# Designing an antibody Fv against DNA-invertase hin

The target was DNA-invertase hin from Bacillota: MSKIGYIRVSTEHQETARQQEIMCDYQVDRIFSEKLSGANTDRPQFRAMLDYVREGDTLYVESISRLGRSTKDLLNIIDTLTEKGVCLCQ

The starting heavy chain (HC) and light chain (LC), each numbered sequentially, were: VH: QVQLQQSDAELVKPGASVKISCKASGYDFGQFGMHWAKQKPEQGLEWIGYIIIELGLAKYNEKFKGKATLTADKSSSTAYMQLNSLTSEDSAVYFCKRSYRDHWGQGTTLTVSS VL: DIQMTQSPASLSVSVGETVTITCRASENINNRLAWYQQKQGKSPQLLVYAASKLADGVPSRFSGSGSGTQYSLKINSLQSEDFGSYYCQHAYKLPQTFGGGTRLEIK

Predicted structure:
């Protein structure tokens, strides 16, 4: 059972200090960090994270509602995590 | 293969500071946390704190706040622990440990002697 | 802070015997418990994680069990290389804490 973090960063500006404190308080074991640019919408780290997580793991994200590009995309992501037995937390 | 290589044993005087290093190899250093622990001879282990390498953000056992400072340098894949205002109570073996599947460094012996 | 009460503090046993070491948490730690073996002069090595999952390369004579506040490490058919110290540790919330340790000596 591992605690996995997924974060998205745009350039040097990172999550707020509060969000960073929450990640540290969760004692995440591994962090997948996505670098976002205006031209690139590919999420290779998110895909790697989905392949990495296993039954009993807890996935921490900064915002559940922003995980998907659309409501349908978000529901598919949640279904995938549920089928793997992964707990999704914010 | 994952390896954590710690710096050599230190002999220092009371009141000094020391910086122990923990160099990582065999994995993506920035994606994991690093824990530090203290072990005195013939005694148990104490958890000092933990740093999220990606964020450079640390949390400490209250007992070690002000005593220990955890940092990391992603470019050299090295985690550091600085211990300040050393006393004989700080004489111990100090370990670094990766946050996932618990790979440990070999330990660094610190002797504080007047 | 969560207190981890480990027992026994020491044990003297013969090769081939079965040993059980216990660890009690002062509150529920939700299976966030690890067991370590430490041989003299060496760093600790992970035996069990998540209360019951064996780490890679650990012999099947080791097993972990328990839930809530009560956890155990069992060593079946003890071998001479199993002597040393054993520690439990929780990783449920900050600060993480270790049990006081068990020194296992071979007769």
């Amino acid at each position: 059972m591992s605690k996995i973090g997924y974060i998205r960063v745009s350039t040097e500006h990172q999550e707020t200090a509060r969000q960073q404190e929450i990640m540290c308080d969760y004692q995440v074991d591994r962090i997948f960090s996505e670098k976002l640019s205006g031209a690139n919408t590919d999420r290779p780290q998110f895909r790697a994270m989905l392949d990495y997580v296993r039954e009993g793991d807890t996935l921490y994200v900064e915002s559940i509602s922003r995980l998907g590009r659309s409501t349908k995309d978000l529901l598919n992501i949640i279904d995938t995590l549920t089928e793997k037995g992964v707990c999704l937390c914010q | 293969q994952v390896q954590l290589q710690q710096s050599d044993a230190e002999l220092v005087k009371p009141g000094a500071s020391v910086k122990i290093s923990c160099k990582a190899s065999g994995y993506d250093f920035g994606q994991f946390g690093m824990h530090w622990a203290k072990q005195k001879p013939e005694q148990g282990l104490e958890w000092i704190g933990y740093i999220i390498i990606e964020l450079g953000l640390a949390k400490y056992n209250e007992k070690f706040k002000g005593k220990a400072t955890l940092t990391a340098d992603k470019s050299s894949s090295t985690a550091y622990m600085q211990l300040n205002s050393l006393t004989s109570e700080d004489s111990a073996v100090y370990f670094c440990k990766r946050s996932y599947r618990d790979h440990w460094g070999q330990g660094t012996t610190l002797t504080v002697s007047s | 802070d969560i207190q981890m009460t480990q027992s026994p503090a020491s044990l003297s046993v013969s090769v081939g015997e079965t040993v059980t070491i216990t660890c009690r948490a002062s509150e529920n730690i939700n299976n966030r418990l690890a067991w370590y073996q430490q041989k003299q002069g060496k760093s600790p090595q992970l035996l069990v994680y998540a209360a019951s999952k064996l780490a890679d390369g650990v012999p099947s004579r080791f097993s972990g069990s328990g839930s809530g506040t009560q956890y155990s490490l069992k060593i079946n058919s003890l071998q001479s290389e199993d002597f040393g110290s054993y520690y439990c540790q929780h990783a449920y919330k900050l600060p993480q804490t270790f049990g006081g340790g068990t020194r296992l000596e071979i007769k």

Every structure and binding outcome described here was computed rather than measured.

## Hydrophobic contacts in CDR-H2 and CDR-L3

The first mutant, HC L55F, replaced a leucine that rested against target Q20. The modelled interface improved, and this became the parent sequence. Phenylalanine kept that contact and also reached target I7, M23 and I31, suggesting that its larger ring covered a hydrophobic patch the leucine had missed.

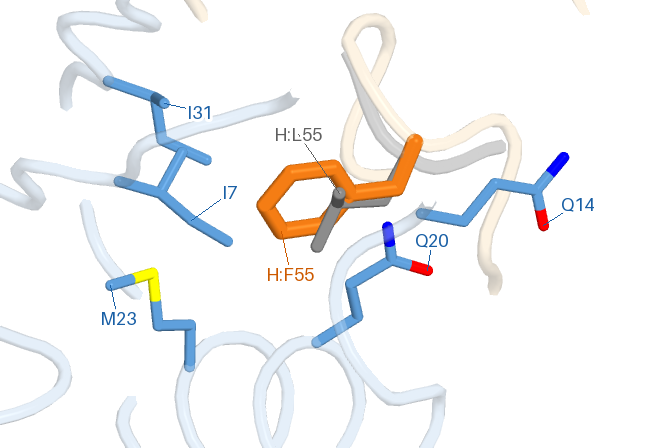
HC L55F is shown with the old side chain in gray, the new one in orange, and target I7, Q20, M23 and I31 in blue. These views use one predicted model apiece and draw its polar contacts as dashes; only those that persist from model to model count as bonds in the text.

LC L94I rearranged the branching of a side chain lying against target Q27. Predicted binding was essentially unchanged, so the parent sequence kept leucine. Isoleucine touched the same glutamine, apparently offering an equivalent surface.

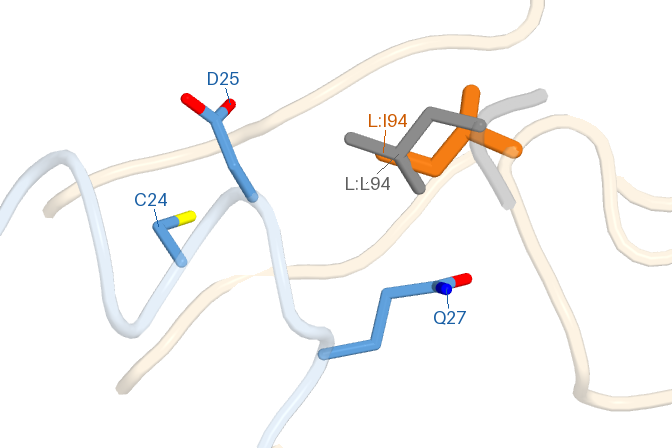
LC L94I is shown beside target C24, D25 and Q27.

HC I52F introduced a ring where isoleucine had contacted target C24 and I31. This mutant was predicted to bind worse and was dropped. It could not be placed reliably on the target, so crowding by the ring is only a possible explanation.

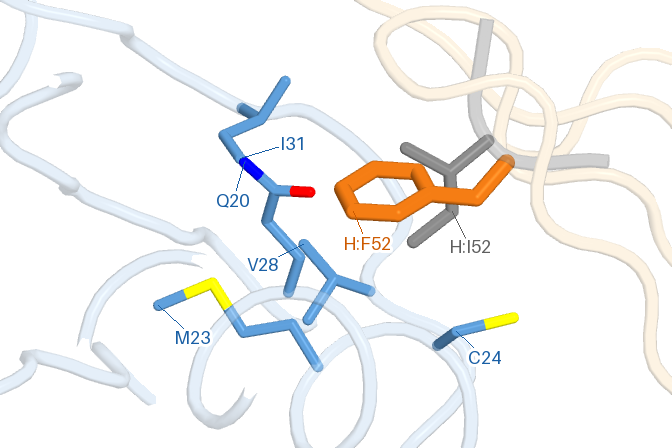
HC I52F appears with target M23, C24, V28 and I31.

## CDR-H3 and the CDR1 loops

HC R101V, in CDR-H3, came together with LC N31S, in CDR-L1. The arginine had no consistent target contact, and the asparagine only grazed target M1. Predicted binding was improved, and both mutations entered the parent sequence. Neither new residue held a steady contact, leaving the gain unexplained.

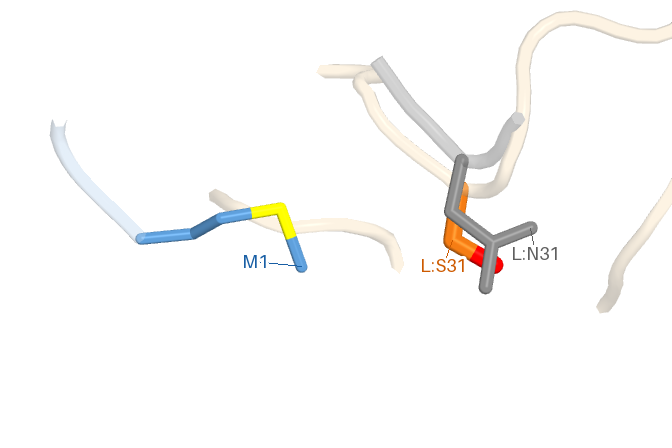
LC N31S is shown with target M1.

In CDR-H1, HC Q31E and HC F32Y changed neighbours that both leaned on target R30. The glutamine also hydrogen-bonded to target R30 and Q45, and its backbone paired with that of target I31. The modelled interface deteriorated sharply, and the pair was discarded.

Glutamate kept the backbone bond and formed a salt bridge with target R30, to which tyrosine added a hydrogen bond. However, the link to target Q45 disappeared and CDR-H2 contacts shifted. Glutamine's combination of packing and hydrogen bonds may have been worth more than a charge pair, though the tyrosine could share the blame.

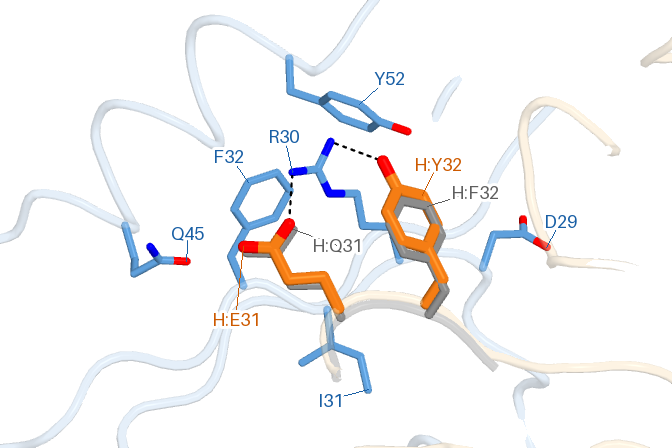
HC Q31E and HC F32Y appear with target R30, I31 and Q45.

The next mutant combined LC R32W and LC Y92S. The arginine lay against target M1 and K3, close to the lysine's like charge, while the tyrosine's backbone hydrogen-bonded to target Q27. The pair was predicted to bind more tightly and was carried forward.

Tryptophan spread across target M1, S2, K3 and T58, serine preserved the backbone bond, and the backbone of LC A91 gained a hydrogen bond to target K3. Replacing charge repulsion with a broad, neutral ring plausibly outweighed some lost CDR-H2 contacts, although neither mutation was tested alone.

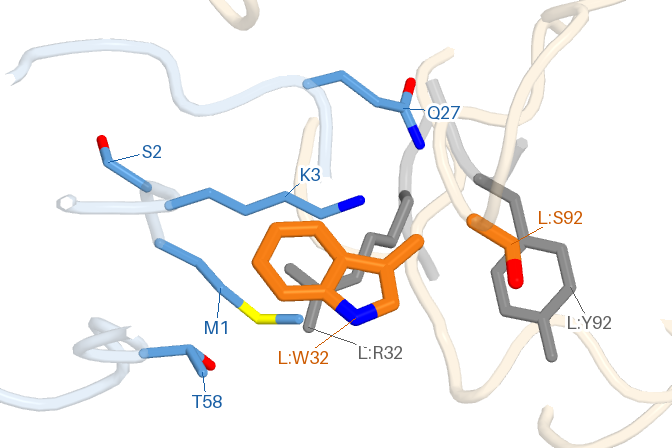
LC R32W and LC Y92S are shown with target M1, S2, K3, Q27 and T58.

## The heavy chain around target C24 and D29

HC G33L was paired with HC L57F. The glycine made a backbone-to-backbone hydrogen bond with target D29, and the leucine lay along a target helix at Q20, E21 and C24. Predicted binding was greatly reduced, and the parent sequence stood. No dependable bound arrangement emerged. Added bulk at either site might have held the surfaces apart.

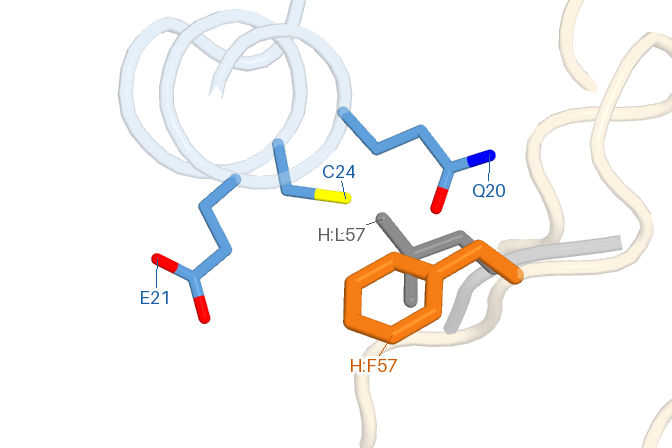
HC L57F appears beside target Q20, E21 and C24.

HC F32L and HC I52P replaced a ring touching target R30 and an isoleucine now touching target M23 and C24. This mutant was predicted to bind far worse and was set aside. Its position on the target was uncertain. Proline may have distorted CDR-H2, or leucine may have been a poor substitute for a flat ring against arginine.

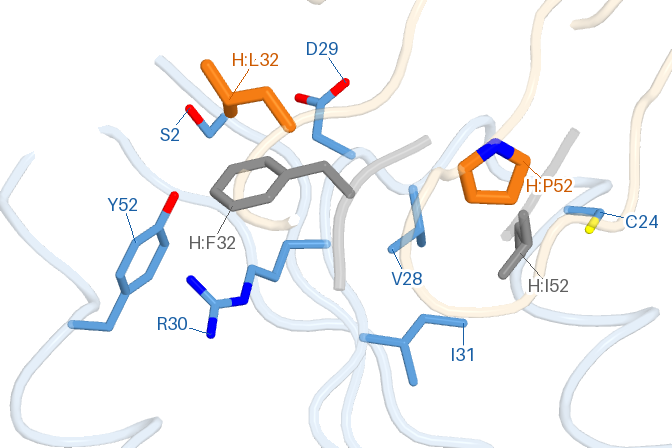
HC I52P and HC F32L are shown with target C24, D29, R30 and I31.

HC Y50R exchanged a tyrosine that contacted target C24 and Q27 and hydrogen-bonded to the backbone of target V28. The modelled interface deteriorated badly, so tyrosine stayed. There was no trustworthy complex to inspect, but a flexible, charged side chain probably could not reproduce the ring's packing and well-placed hydroxyl.

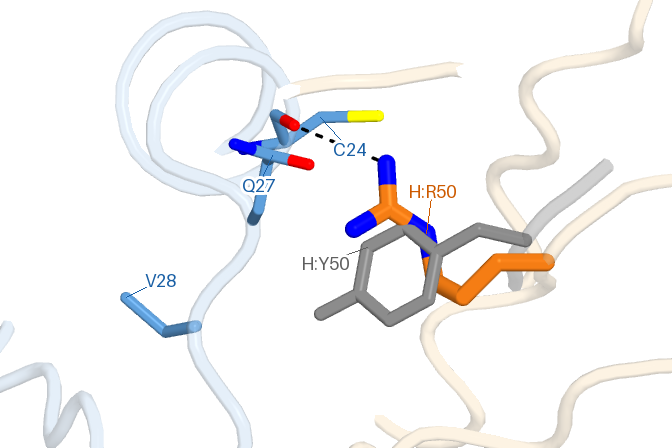
HC Y50R is drawn with target C24, Q27 and V28.

HC Y50I changed the same tyrosine, alongside LC S92G at the serine whose backbone bonded to target Q27. The mutant was predicted to bind more weakly, and neither mutation was kept. Isoleucine made no lasting target contact, while glycine only brushed target K3 and Q27. Both losses could have mattered, but together with the arginine result they pointed to a need for tyrosine's shape and reach.

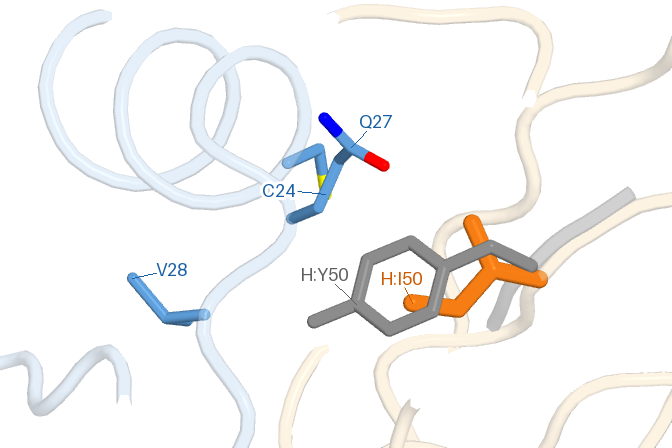
HC Y50I is drawn with target C24, Q27 and V28.

HC G33R, on its own, replaced the glycine bonded to the backbone of target D29. Predicted binding was severely reduced, and glycine remained. As with leucine here, no convincing bound structure was found. Such a close approach between backbones may leave no room for a large side chain.

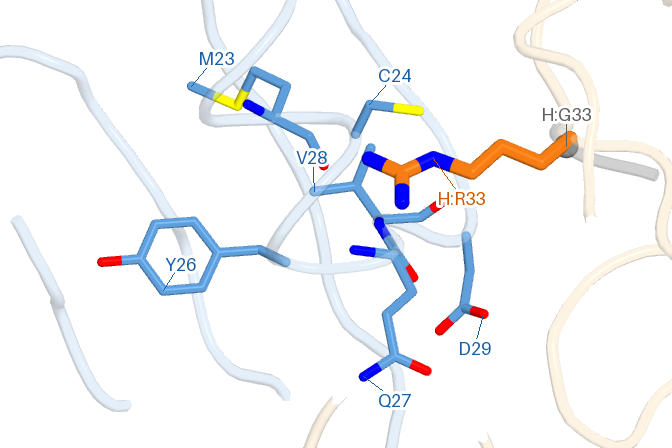
HC G33R is overlaid on the parent sequence's pose, with target C24, Q27, V28 and D29.

## CDR-H2 packing and the CDR1 contacts

HC F55Y added a hydroxyl to the ring contacting target I7, Q20 and I31, while HC L57F enlarged the leucine on target Q20, E21 and C24. The combination was predicted to bind much more weakly and was rejected.

HC F57 retained the helix contacts. HC Y55 hydrogen-bonded to target S33 but lost target I7 and I31, hinting that the hydroxyl drew the ring off its hydrophobic patch. A cost from HC L57F could not be excluded.

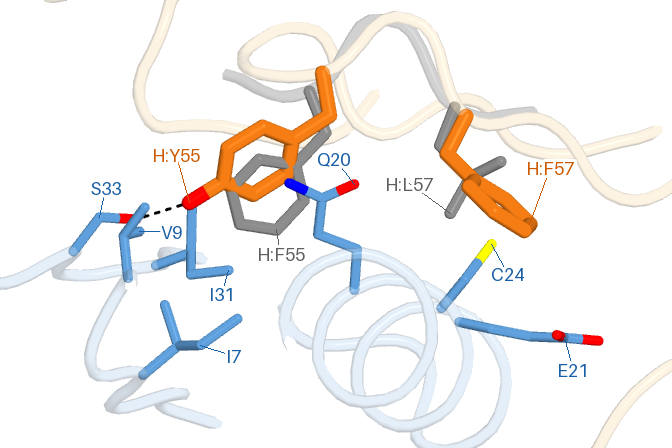
HC F55Y and HC L57F appear with target I7, Q20, E21, C24, I31 and S33.

HC I52L altered the isoleucine against target M23 and C24, and LC N30Y replaced an asparagine that skimmed target M1. The modelled interface improved, and both joined the parent sequence. Leucine kept the existing contacts and added target I31, whereas tyrosine still hardly met the target. A better fit from leucine's branching is plausible, although the mutations were not separated.

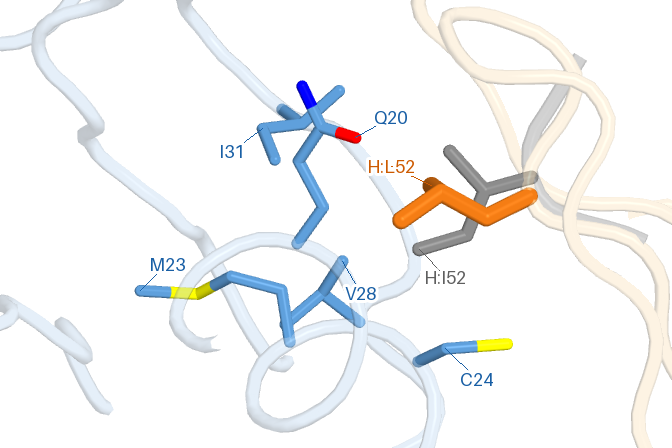
HC I52L is shown among target M23, C24, V28 and I31.

HC Q31L and LC W32K changed the glutamine bonded to target R30 and Q45 and the tryptophan covering target M1, S2 and K3. Predicted binding was sharply reduced, so neither was retained. Leucine preserved only the backbone bond to target I31, and lysine touched only target M1. Lost hydrogen bonds, lost packing and renewed positive charge near target K3 could all have contributed.

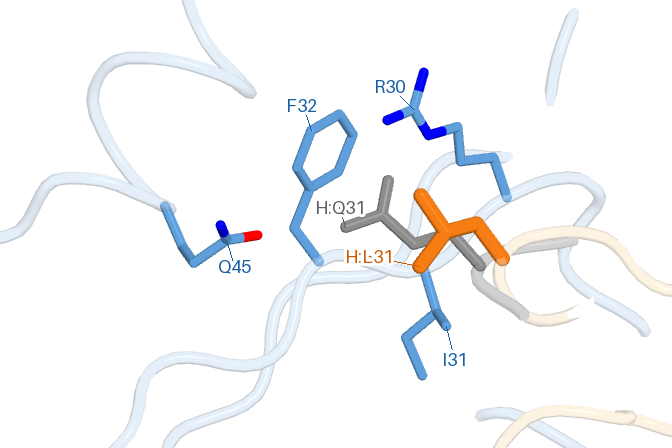
HC Q31L is shown with target R30, I31, F32 and Q45.

HC L52F and HC F55Y replaced the leucine on target M23, C24 and I31 and the phenylalanine on target I7, Q20 and I31. This mutant was predicted to bind far worse and was not adopted. HC F52 traded target M23 for R30, HC Y55 again bonded to target S33 while losing I7, and HC Q31 lost its bond to target Q45. Both substitutions had appeared in earlier setbacks, and each may have disturbed the hydrophobic fit.

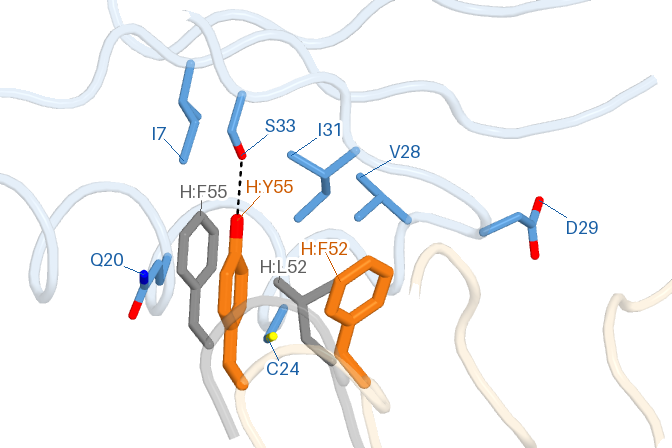
HC L52F and HC F55Y appear with target I7, Q20, C24, I31 and S33.

## The whole interface

The best design carried HC I52L, L55F and R101V with LC N30Y, N31S, R32W and Y92S. It was predicted to bind far better than the starting antibody, with a confidently modelled interface.

Its sequence was: VH: QVQLQQSDAELVKPGASVKISCKASGYDFGQFGMHWAKQKPEQGLEWIGYILIEFGLAKYNEKFKGKATLTADKSSSTAYMQLNSLTSEDSAVYFCKRSYVDHWGQGTTLTVSS VL: DIQMTQSPASLSVSVGETVTITCRASENIYSWLAWYQQKQGKSPQLLVYAASKLADGVPSRFSGSGSGTQYSLKINSLQSEDFGSYYCQHASKLPQTFGGGTRLEIK

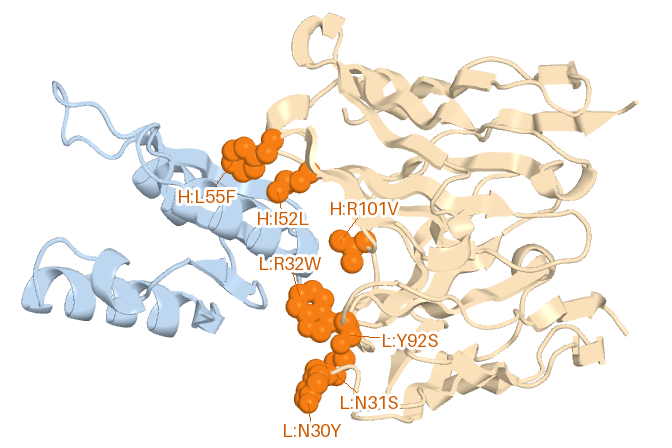
The final complex shows the target in pale blue and the binder in pale orange, with side chains that differ from the start as orange spheres.

The predictions favored nonpolar packing over target I7, M23, C24 and I31, supplied by phenylalanine at HC 55 and an aliphatic residue such as leucine at HC 52. Around this, they favored glutamine at HC 31 for target R30 and Q45, glycine at HC 33 beside target D29, and tyrosine at HC 50 for the backbone of target V28. The better designs also placed a neutral aromatic at LC 32, beside target K3.

Supporting contacts came from HC F32 on target R30, HC L57 along the target helix, the salt bridges of HC K59 with target E21 and D25, and LC L94 and Q96 at target Q27.

The predictions argued against bulk at HC 33, phenylalanine at HC 52 and replacing HC Y50. On the less direct evidence of paired mutations, they also disfavored losing HC Q31, proline at HC 52, tyrosine at HC 55, phenylalanine at HC 57 and positive charge at LC 32.